# A nanobody against succinoglycan biosynthesis protein ExoI

The target was succinoglycan biosynthesis protein ExoI from the Rhizobium/Agrobacterium group.

Target sequence: MFLAGIVWLAFTQAAHATPVEYFELREGAVLESGDTWSLHGQRYRLYGVQSCLRGTVFTNNVGVKQDCGGASLAVLVAFIRDTHPSCAPIAKASSITYVVCFATIAGERLDLGTMLIAEGYAFAALDARGLPINTVYSVAEQQARNRKVGLWQFPDIAHPAILLGRAAKSDQERSK

Starting nanobody sequence: EVQLVESGGGLVQAGGSLRLSCVASGITVKGRLMAWYRQPPGNERDWVATIGETWTVYADSVKGRFTVSRDNAKNTLYLQMNSLEPEDTATYYCWDARNFIWGQGTLVTVSS

Structure prediction before any mutation:
Amino acid sequence: MFLAGIVWLAFTQAAHATPVEYFELREGAVLESGDTWSLHGQRYRLYGVQSCLRGTVFTNNVGVKQDCGGASLAVLVAFIRDTHPSCAPIAKASSITYVVCFATIAGERLDLGTMLIAEGYAFAALDARGLPINTVYSVAEQQARNRKVGLWQFPDIAHPAILLGRAAKSDQERSK
Amino acid sequence: EVQLVESGGGLVQAGGSLRLSCVASGITVKGRLMAWYRQPPGNERDWVATIGETWTVYADSVKGRFTVSRDNAKNTLYLQMNSLEPEDTATYYCWDARNFIWGQGTLVTVSS
Repeated sequence: MFLAGIVWLAFTQAAHATPVEYFELREGAVLESGDTWSLHGQRYRLYGVQSCLRGTVFTNNVGVKQDCGGASLAVLVAFIRDTHPSCAPIAKASSITYVVCFATIAGERLDLGTMLIAEGYAFAALDARGLPINTVYSVAEQQARNRKVGLWQFPDIAHPAILLGRAAKSDQERSK
Repeated sequence: EVQLVESGGGLVQAGGSLRLSCVASGITVKGRLMAWYRQPPGNERDWVATIGETWTVYADSVKGRFTVSRDNAKNTLYLQMNSLEPEDTATYYCWDARNFIWGQGTLVTVSS
């Protein structure tokens, strides 16, 4: 029998002991976007999350155009620095490991994807059929949109999944 | 409050089969993003399989041999393991992605 993964967290509550460790999203990671990074040659992406695309813009509250992808990345950097999230892989496709991450805030484990989307700094990713990859994130996005929080406060914000769909359709039409 | 209880582990000969169960309480397994992980002796946790609302996905090392499923009426997640190999020896954990909760684990030992 082996329980070699039993961690120091242990066992003040044995039934909830987590002998299997999460990996931490920390220094050494190279952030590529508000949802994607690499570490030691491995690429990681938040499952079901779509951040703004680099090169897309919104107009901020003082009338200045800002790069949305850069803003999204900056929010992720701040979140990582302040909360030290823990991550678990949940799928691998091509050369990308998809993860779900959480931070402990005020004693609660909060899903990083949910926090980013509910605060309006990321969007629910869609599959090839245009359906949400994670329906929990779709609900969080709708709430952020209705409350006009984060990026949703800016009238010219464009949903990155819509922009990706337009680009794909344009390429297909050129190929005909 | 939220609990995941794994069972069904044991000693099995290479080539054999086992079915692991994860009985949930405090949550409903229907449609929920859940996963199985395993920790081999003296090694780090490995991802095994994930079940989402309408899909399943497997690590390459188990694809074709393992099947994840759920029984909503029993609020239970299953891992069917066939064609077991000594490299499958590990403690297997059920995991809930929403609460980030693991069960206590169930040990599977595959002898050669």

All structures and binding outcomes described here were predicted by computation, and none was measured in an assay.

## CDR3 and CDR1

The first design, Leu33→Tyr + Phe100→Ser (numbered sequentially along the chain), was predicted to have much lower affinity than the starting nanobody. Leu33 in CDR1 had rested against target Tyr47 and Ile90. Phe100 in CDR3 had covered target Val100, Cys101, Phe102, Arg109 and Asp111, while its backbone hydrogen-bonded to target Tyr22 and Arg109. The variant could not be placed reliably, and either crowding at 33 or loss of the ring at 100 could have been responsible.

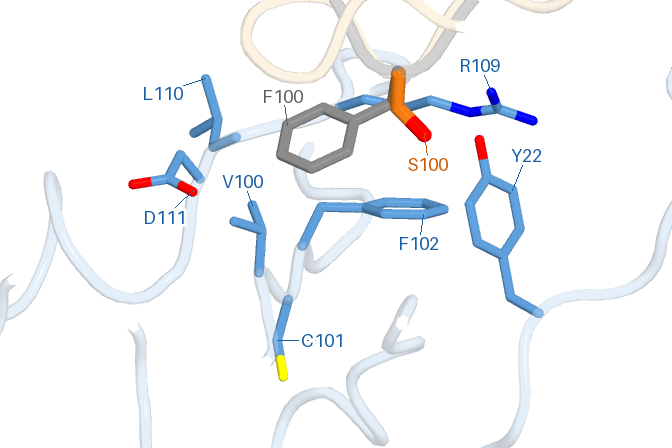
Phe100→Ser is overlaid on the earlier pose, with the old side chain in gray, the new one in orange and target residues including Tyr22, Phe102 and Arg109 in blue. Each close-up shows one of several predicted models, with close polar atoms joined by dashes; the description keeps to bonds found in a majority of the models.

For Phe100→Ile alone, the computed change in binding was a large decrease, and no dependable complex emerged. Isoleucine kept the position hydrophobic, so that property was apparently not enough. A β-branched side chain may have fitted poorly where the flat ring had lain against target Phe102 and Arg109.

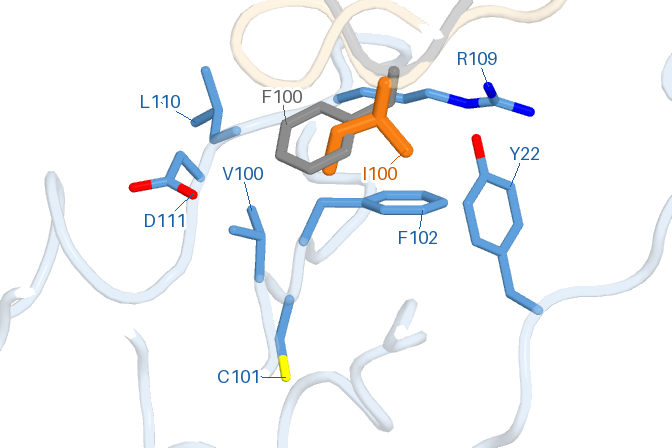
Phe100→Ile is overlaid on the earlier pose beside target Val100, Phe102, Arg109 and Asp111.

Modelling indicated that Arg98→Glu + Asn99→Lys greatly weakened the interface. These CDR3 residues had only grazed the target, Arg98 at Val136 and Asn99 at Arg109, yet the variant had no well-defined binding mode. Such light contacts did not explain the loss, and the two charge changes could not be separated here.

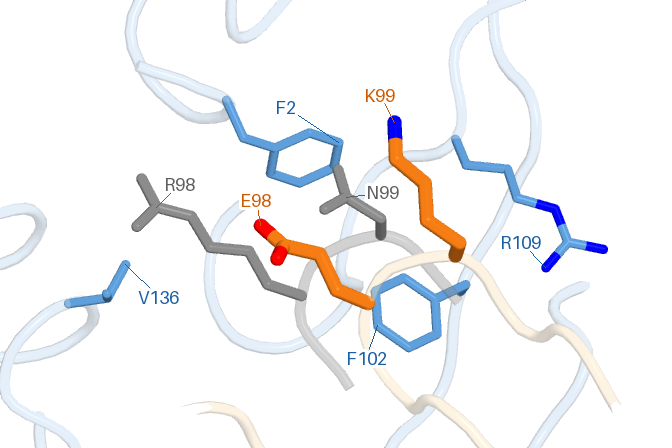
Arg98→Glu + Asn99→Lys is shown with target Phe102, Arg109 and Val136.

The binder bearing Arg98→Phe was expected to hold the target far less well than the current lead, still the starting nanobody. An aromatic ring might have seemed a reasonable partner for target Val136, but arginine's faint contact gave way to a complex too uncertain to interpret.

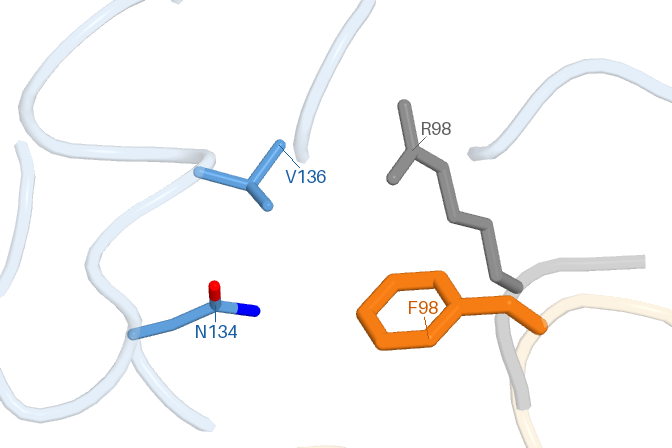
Arg98→Phe is shown with target Asn134 and Val136.

The Arg98→Leu variant was predicted to bind much less avidly than the current lead, and its position on the target was unresolved. Both an aromatic and an aliphatic replacement had now fared badly. This suggested that arginine's charge or flexibility mattered more than its brush with target Val136 implied.

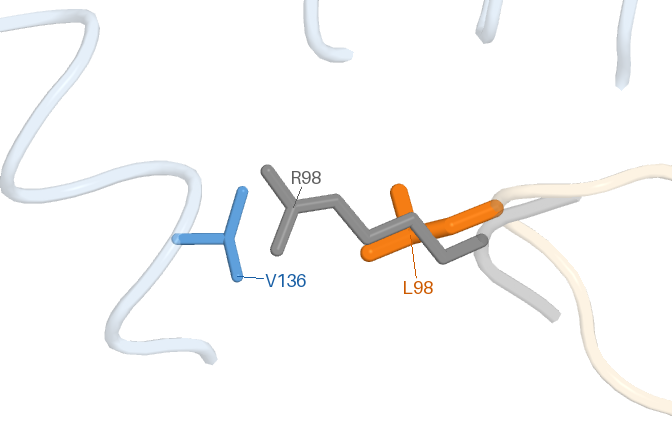
Arg98→Leu is overlaid on the earlier pose near target Val136.

Compared with the current lead, Trp95→Leu + Phe100→Ile was judged far worse in modelled binding. Trp95 in CDR3 had hydrogen-bonded to target Tyr22 and lain against Tyr22, Ala88 and Ile90. Leucine offered neither the indole's breadth nor its donor, and no credible arrangement was found. Since Phe100→Ile had been very damaging alone, however, the cost of losing the tryptophan remained unknown.

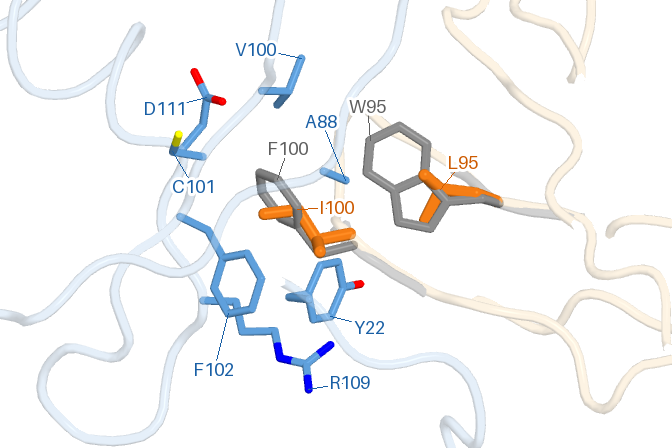
Trp95→Leu + Phe100→Ile is overlaid on the earlier pose among target Tyr22, Ala88, Phe102 and Arg109.

The Ile101→Gln mutation was predicted to lower affinity sharply. Ile101 in CDR3 had made only glancing contact with target Tyr22, too little to explain why the variant could not be positioned with confidence. The isoleucine may instead have supported the shape of the loop.

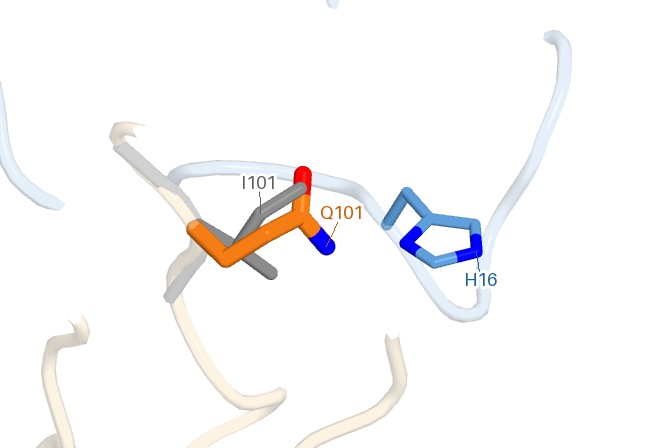
Ile101→Gln is overlaid on the earlier pose with target His16.

## CDR2 and the target strand around Ala91

For Val57→Ser, the computed change in binding was a large increase, and this design became the current lead. Val57 in CDR2 had pressed against target Ala91, whereas serine only skimmed Ala91 and Lys92, and the nanobody shifted on the target. A smaller, polar residue may have let the surrounding interface settle more favorably, even though it made less contact itself.

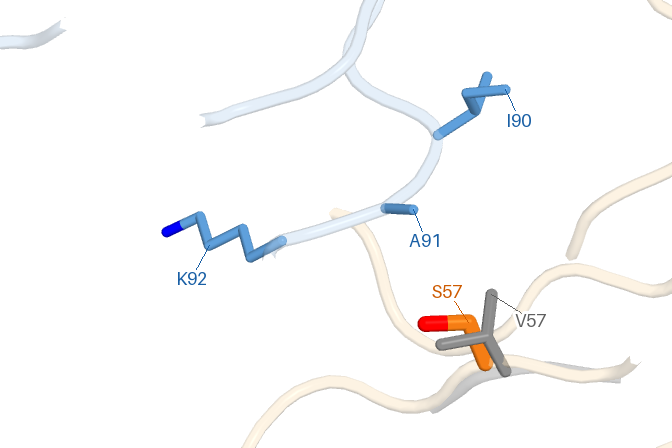
Val57→Ser is shown beside target Ile90, Ala91 and Lys92.

In the model, Ser57→Leu severely weakened the interface of the new lead. Serine's light touch on target Ala91 and Lys92 was replaced by no trustworthy placement at all. Together with the valine result, this suggested that hydrophobic bulk was unwelcome beside that strand, and Ser57 stayed.

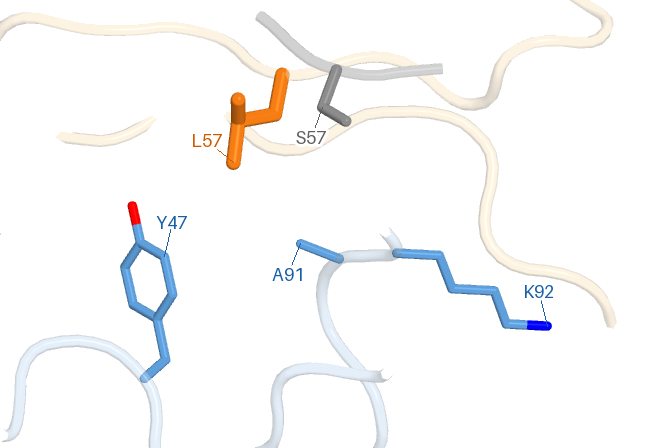
Ser57→Leu is shown with target Tyr47, Ala91 and Lys92.

## CDR3 at target Arg109 and Asp111

The binder carrying Asn99→Lys + Phe100→His was expected to hold the target better than the current lead, and both mutations were carried forward with Ser57. Lys99, like the asparagine, only grazed target Arg109. His100 hydrogen-bonded to target Tyr22 and Asp111, and kept the packing against Phe102 and Asp111 and the backbone bond to Arg109. Packing against target Val100, Cys101 and Arg109 was lost.

In the framework, binder Tyr37 gained contact with target Glu21, while binder Trp102 reached target Pro19 and lost a hydrogen bond to Tyr22. A flat ring with polar nitrogens plausibly suited this partly charged patch, although the gain could not be assigned to either mutation alone.

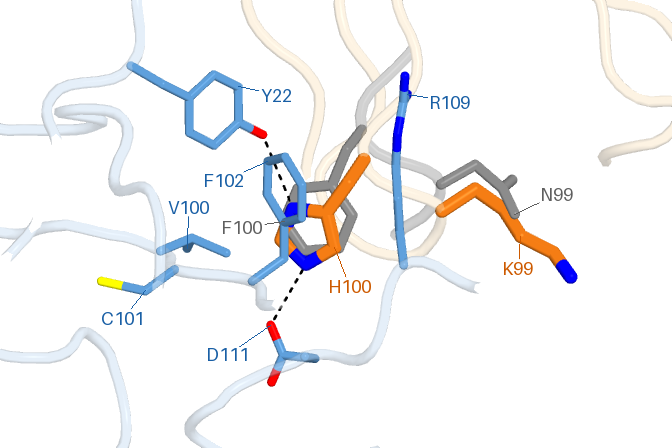
Asn99→Lys + Phe100→His is shown among target Tyr22, Phe102, Arg109 and Asp111.

The Ala97→Pro + His100→Ile variant was predicted to bind far less avidly than the current lead. Ala97 had lightly touched target Val100 and Asp111, and the variant gave no reliable contacts for comparison. Isoleucine could not supply histidine's side-chain hydrogen bonds and had already done poorly here, while proline may also have distorted the loop.

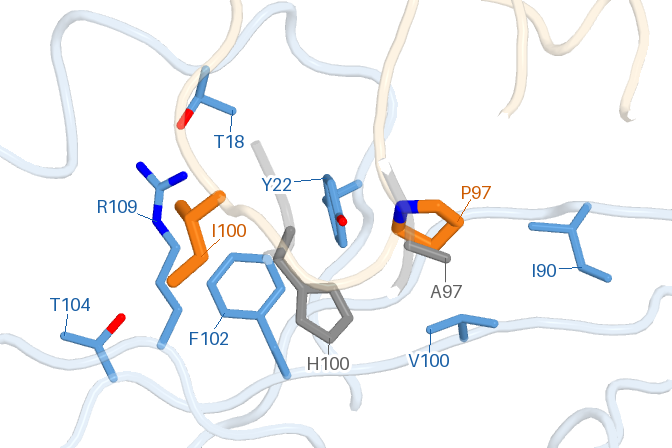
Ala97→Pro + His100→Ile is overlaid on the earlier pose near target Tyr22, Val100, Phe102 and Arg109.

Set against the current lead, His100→Asp was judged about equivalent in modelled binding, so histidine was retained. Aspartate kept a hydrogen bond to target Tyr22, lay against Tyr22, Phe102 and Arg109, and traded the bond to Asp111 for a salt bridge with Arg109. Binder Ser57 closed up on target Ala91, and binder Trp95 exchanged packing against target Tyr22 for Phe102. A ring therefore seemed dispensable at 100 when the side chain could pair with one of the target's charges.

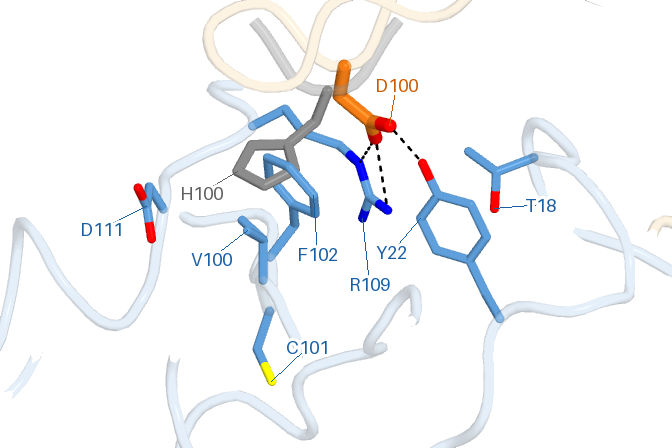
His100→Asp is shown among target Tyr22, Phe102, Arg109 and Asp111.

## The three loops along the target strands

The Leu33→Ser + Lys99→Pro design was predicted to lose a great deal of affinity and yielded no convincing complex. Serine would have removed most of the hydrophobic surface that Leu33 presented to target Tyr47 and Ile90. Lys99 had hardly engaged target Arg109, but proline could have strained the backbone next to His100. Either mutation might have sufficed.

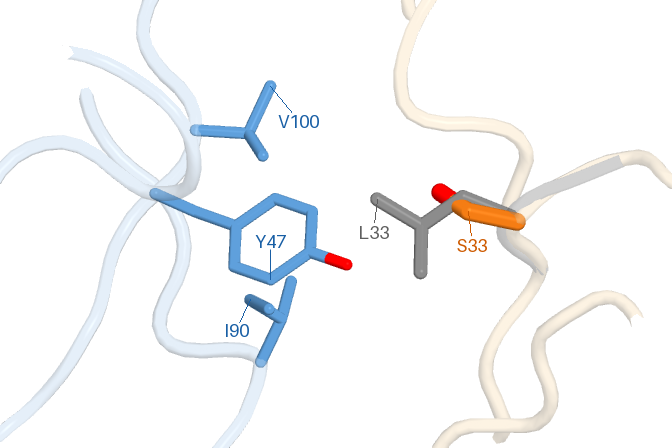
Leu33→Ser is overlaid on the earlier pose beside target Tyr47, Ile90 and Val100.

For Ser57→Ala, the computed change in binding was a decrease. In the current lead, serine had skimmed target Ile90, Ala91 and Lys92. Alanine brushed only Ala91, although binder Trp102 gained contact with target Val20. Small size alone was apparently insufficient, and the hydroxyl seemed to help, though no hydrogen bond to the target accounted for it.

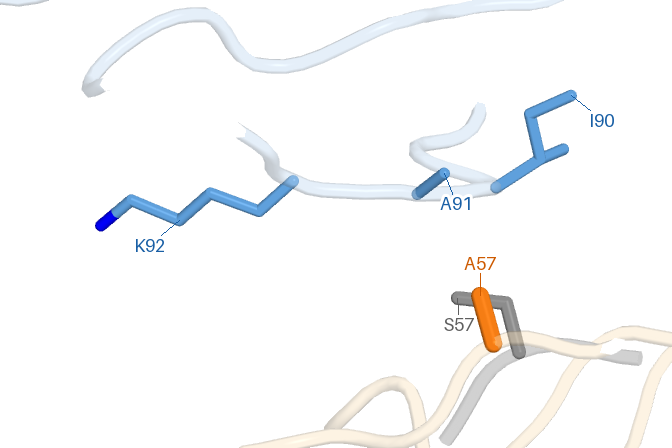
Ser57→Ala is shown beside target Ile90, Ala91 and Lys92.

Modelling indicated that Lys99→Gln + His100→Tyr weakened the interface. Gln99 lost lysine's faint contact with target Arg109. Tyr100 covered target Val100, Phe102 and Arg109, kept the bonds to Asp111 and Arg109, and added one to the Cys101 backbone, but lacked the bond to Tyr22. Binder Ser57 also settled against target Ala91. The missing Tyr22 bond, the larger ring or the lost charge at 99 may have outweighed the added contacts.

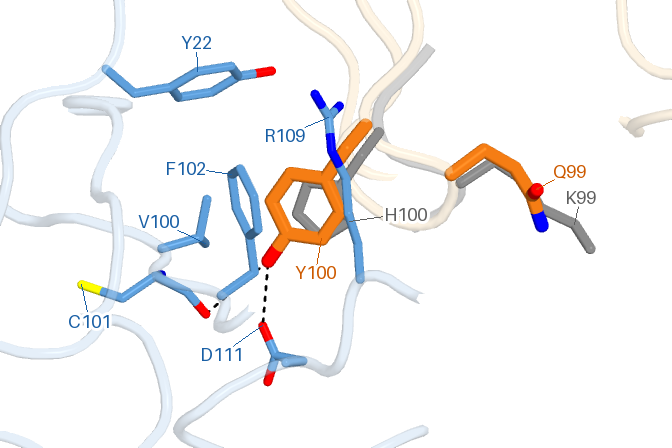
Lys99→Gln + His100→Tyr is shown with the previous binder overlaid on the new pose, among target Tyr22, Cys101, Phe102, Arg109 and Asp111.

## The whole interface

The best design overall was Val57→Ser + Asn99→Lys + Phe100→His. It was predicted to bind far better than the starting nanobody, with moderate confidence in the modelled interface.

Final sequence: EVQLVESGGGLVQAGGSLRLSCVASGITVKGRLMAWYRQPPGNERDWVATIGETWTSYADSVKGRFTVSRDNAKNTLYLQMNSLEPEDTATYYCWDARKHIWGQGTLVTVSS

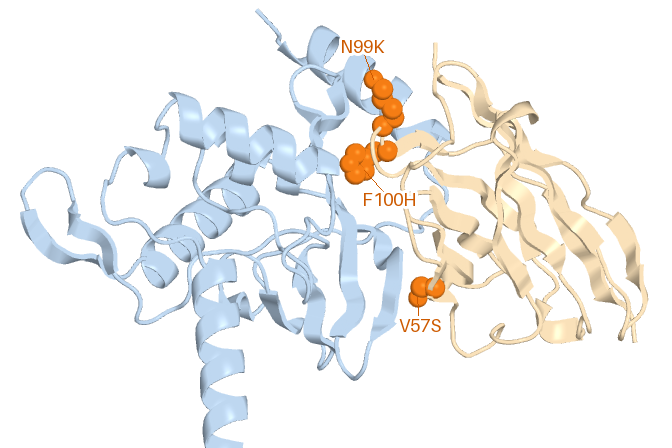
The final complex is shown with the target in pale blue, the binder in pale orange and the side chains of Ser57, Lys99 and His100 as orange spheres.

The predictions favored a binder that used both framework and loops. Binder Tyr37 and Thr50 hydrogen-bonded to the target backbone at Pro89 and Ile90, while Leu33, Trp47, Trp55 and Trp95 laid hydrophobic surface over that strand and target Tyr47. Binder Arg45, Tyr93 and Trp102 held the target loop from Thr18 to Tyr22. None of these positions was mutated alone, so their roles rested mainly on the modelled contacts.

At binder position 57, the predictions favored small, polar serine over alanine, valine or leucine. At 100 they favored histidine or aspartate, each able to bond to target Tyr22 and to a charged neighbor, and each tested only alongside Lys99. They argued against isoleucine at 100 and against the replacements tried for Arg98 and Ile101, however peripheral those residues first looked. Designs that replaced Leu33 or Trp95, or put proline into CDR3, were also disfavored, though always in combination with a second mutation.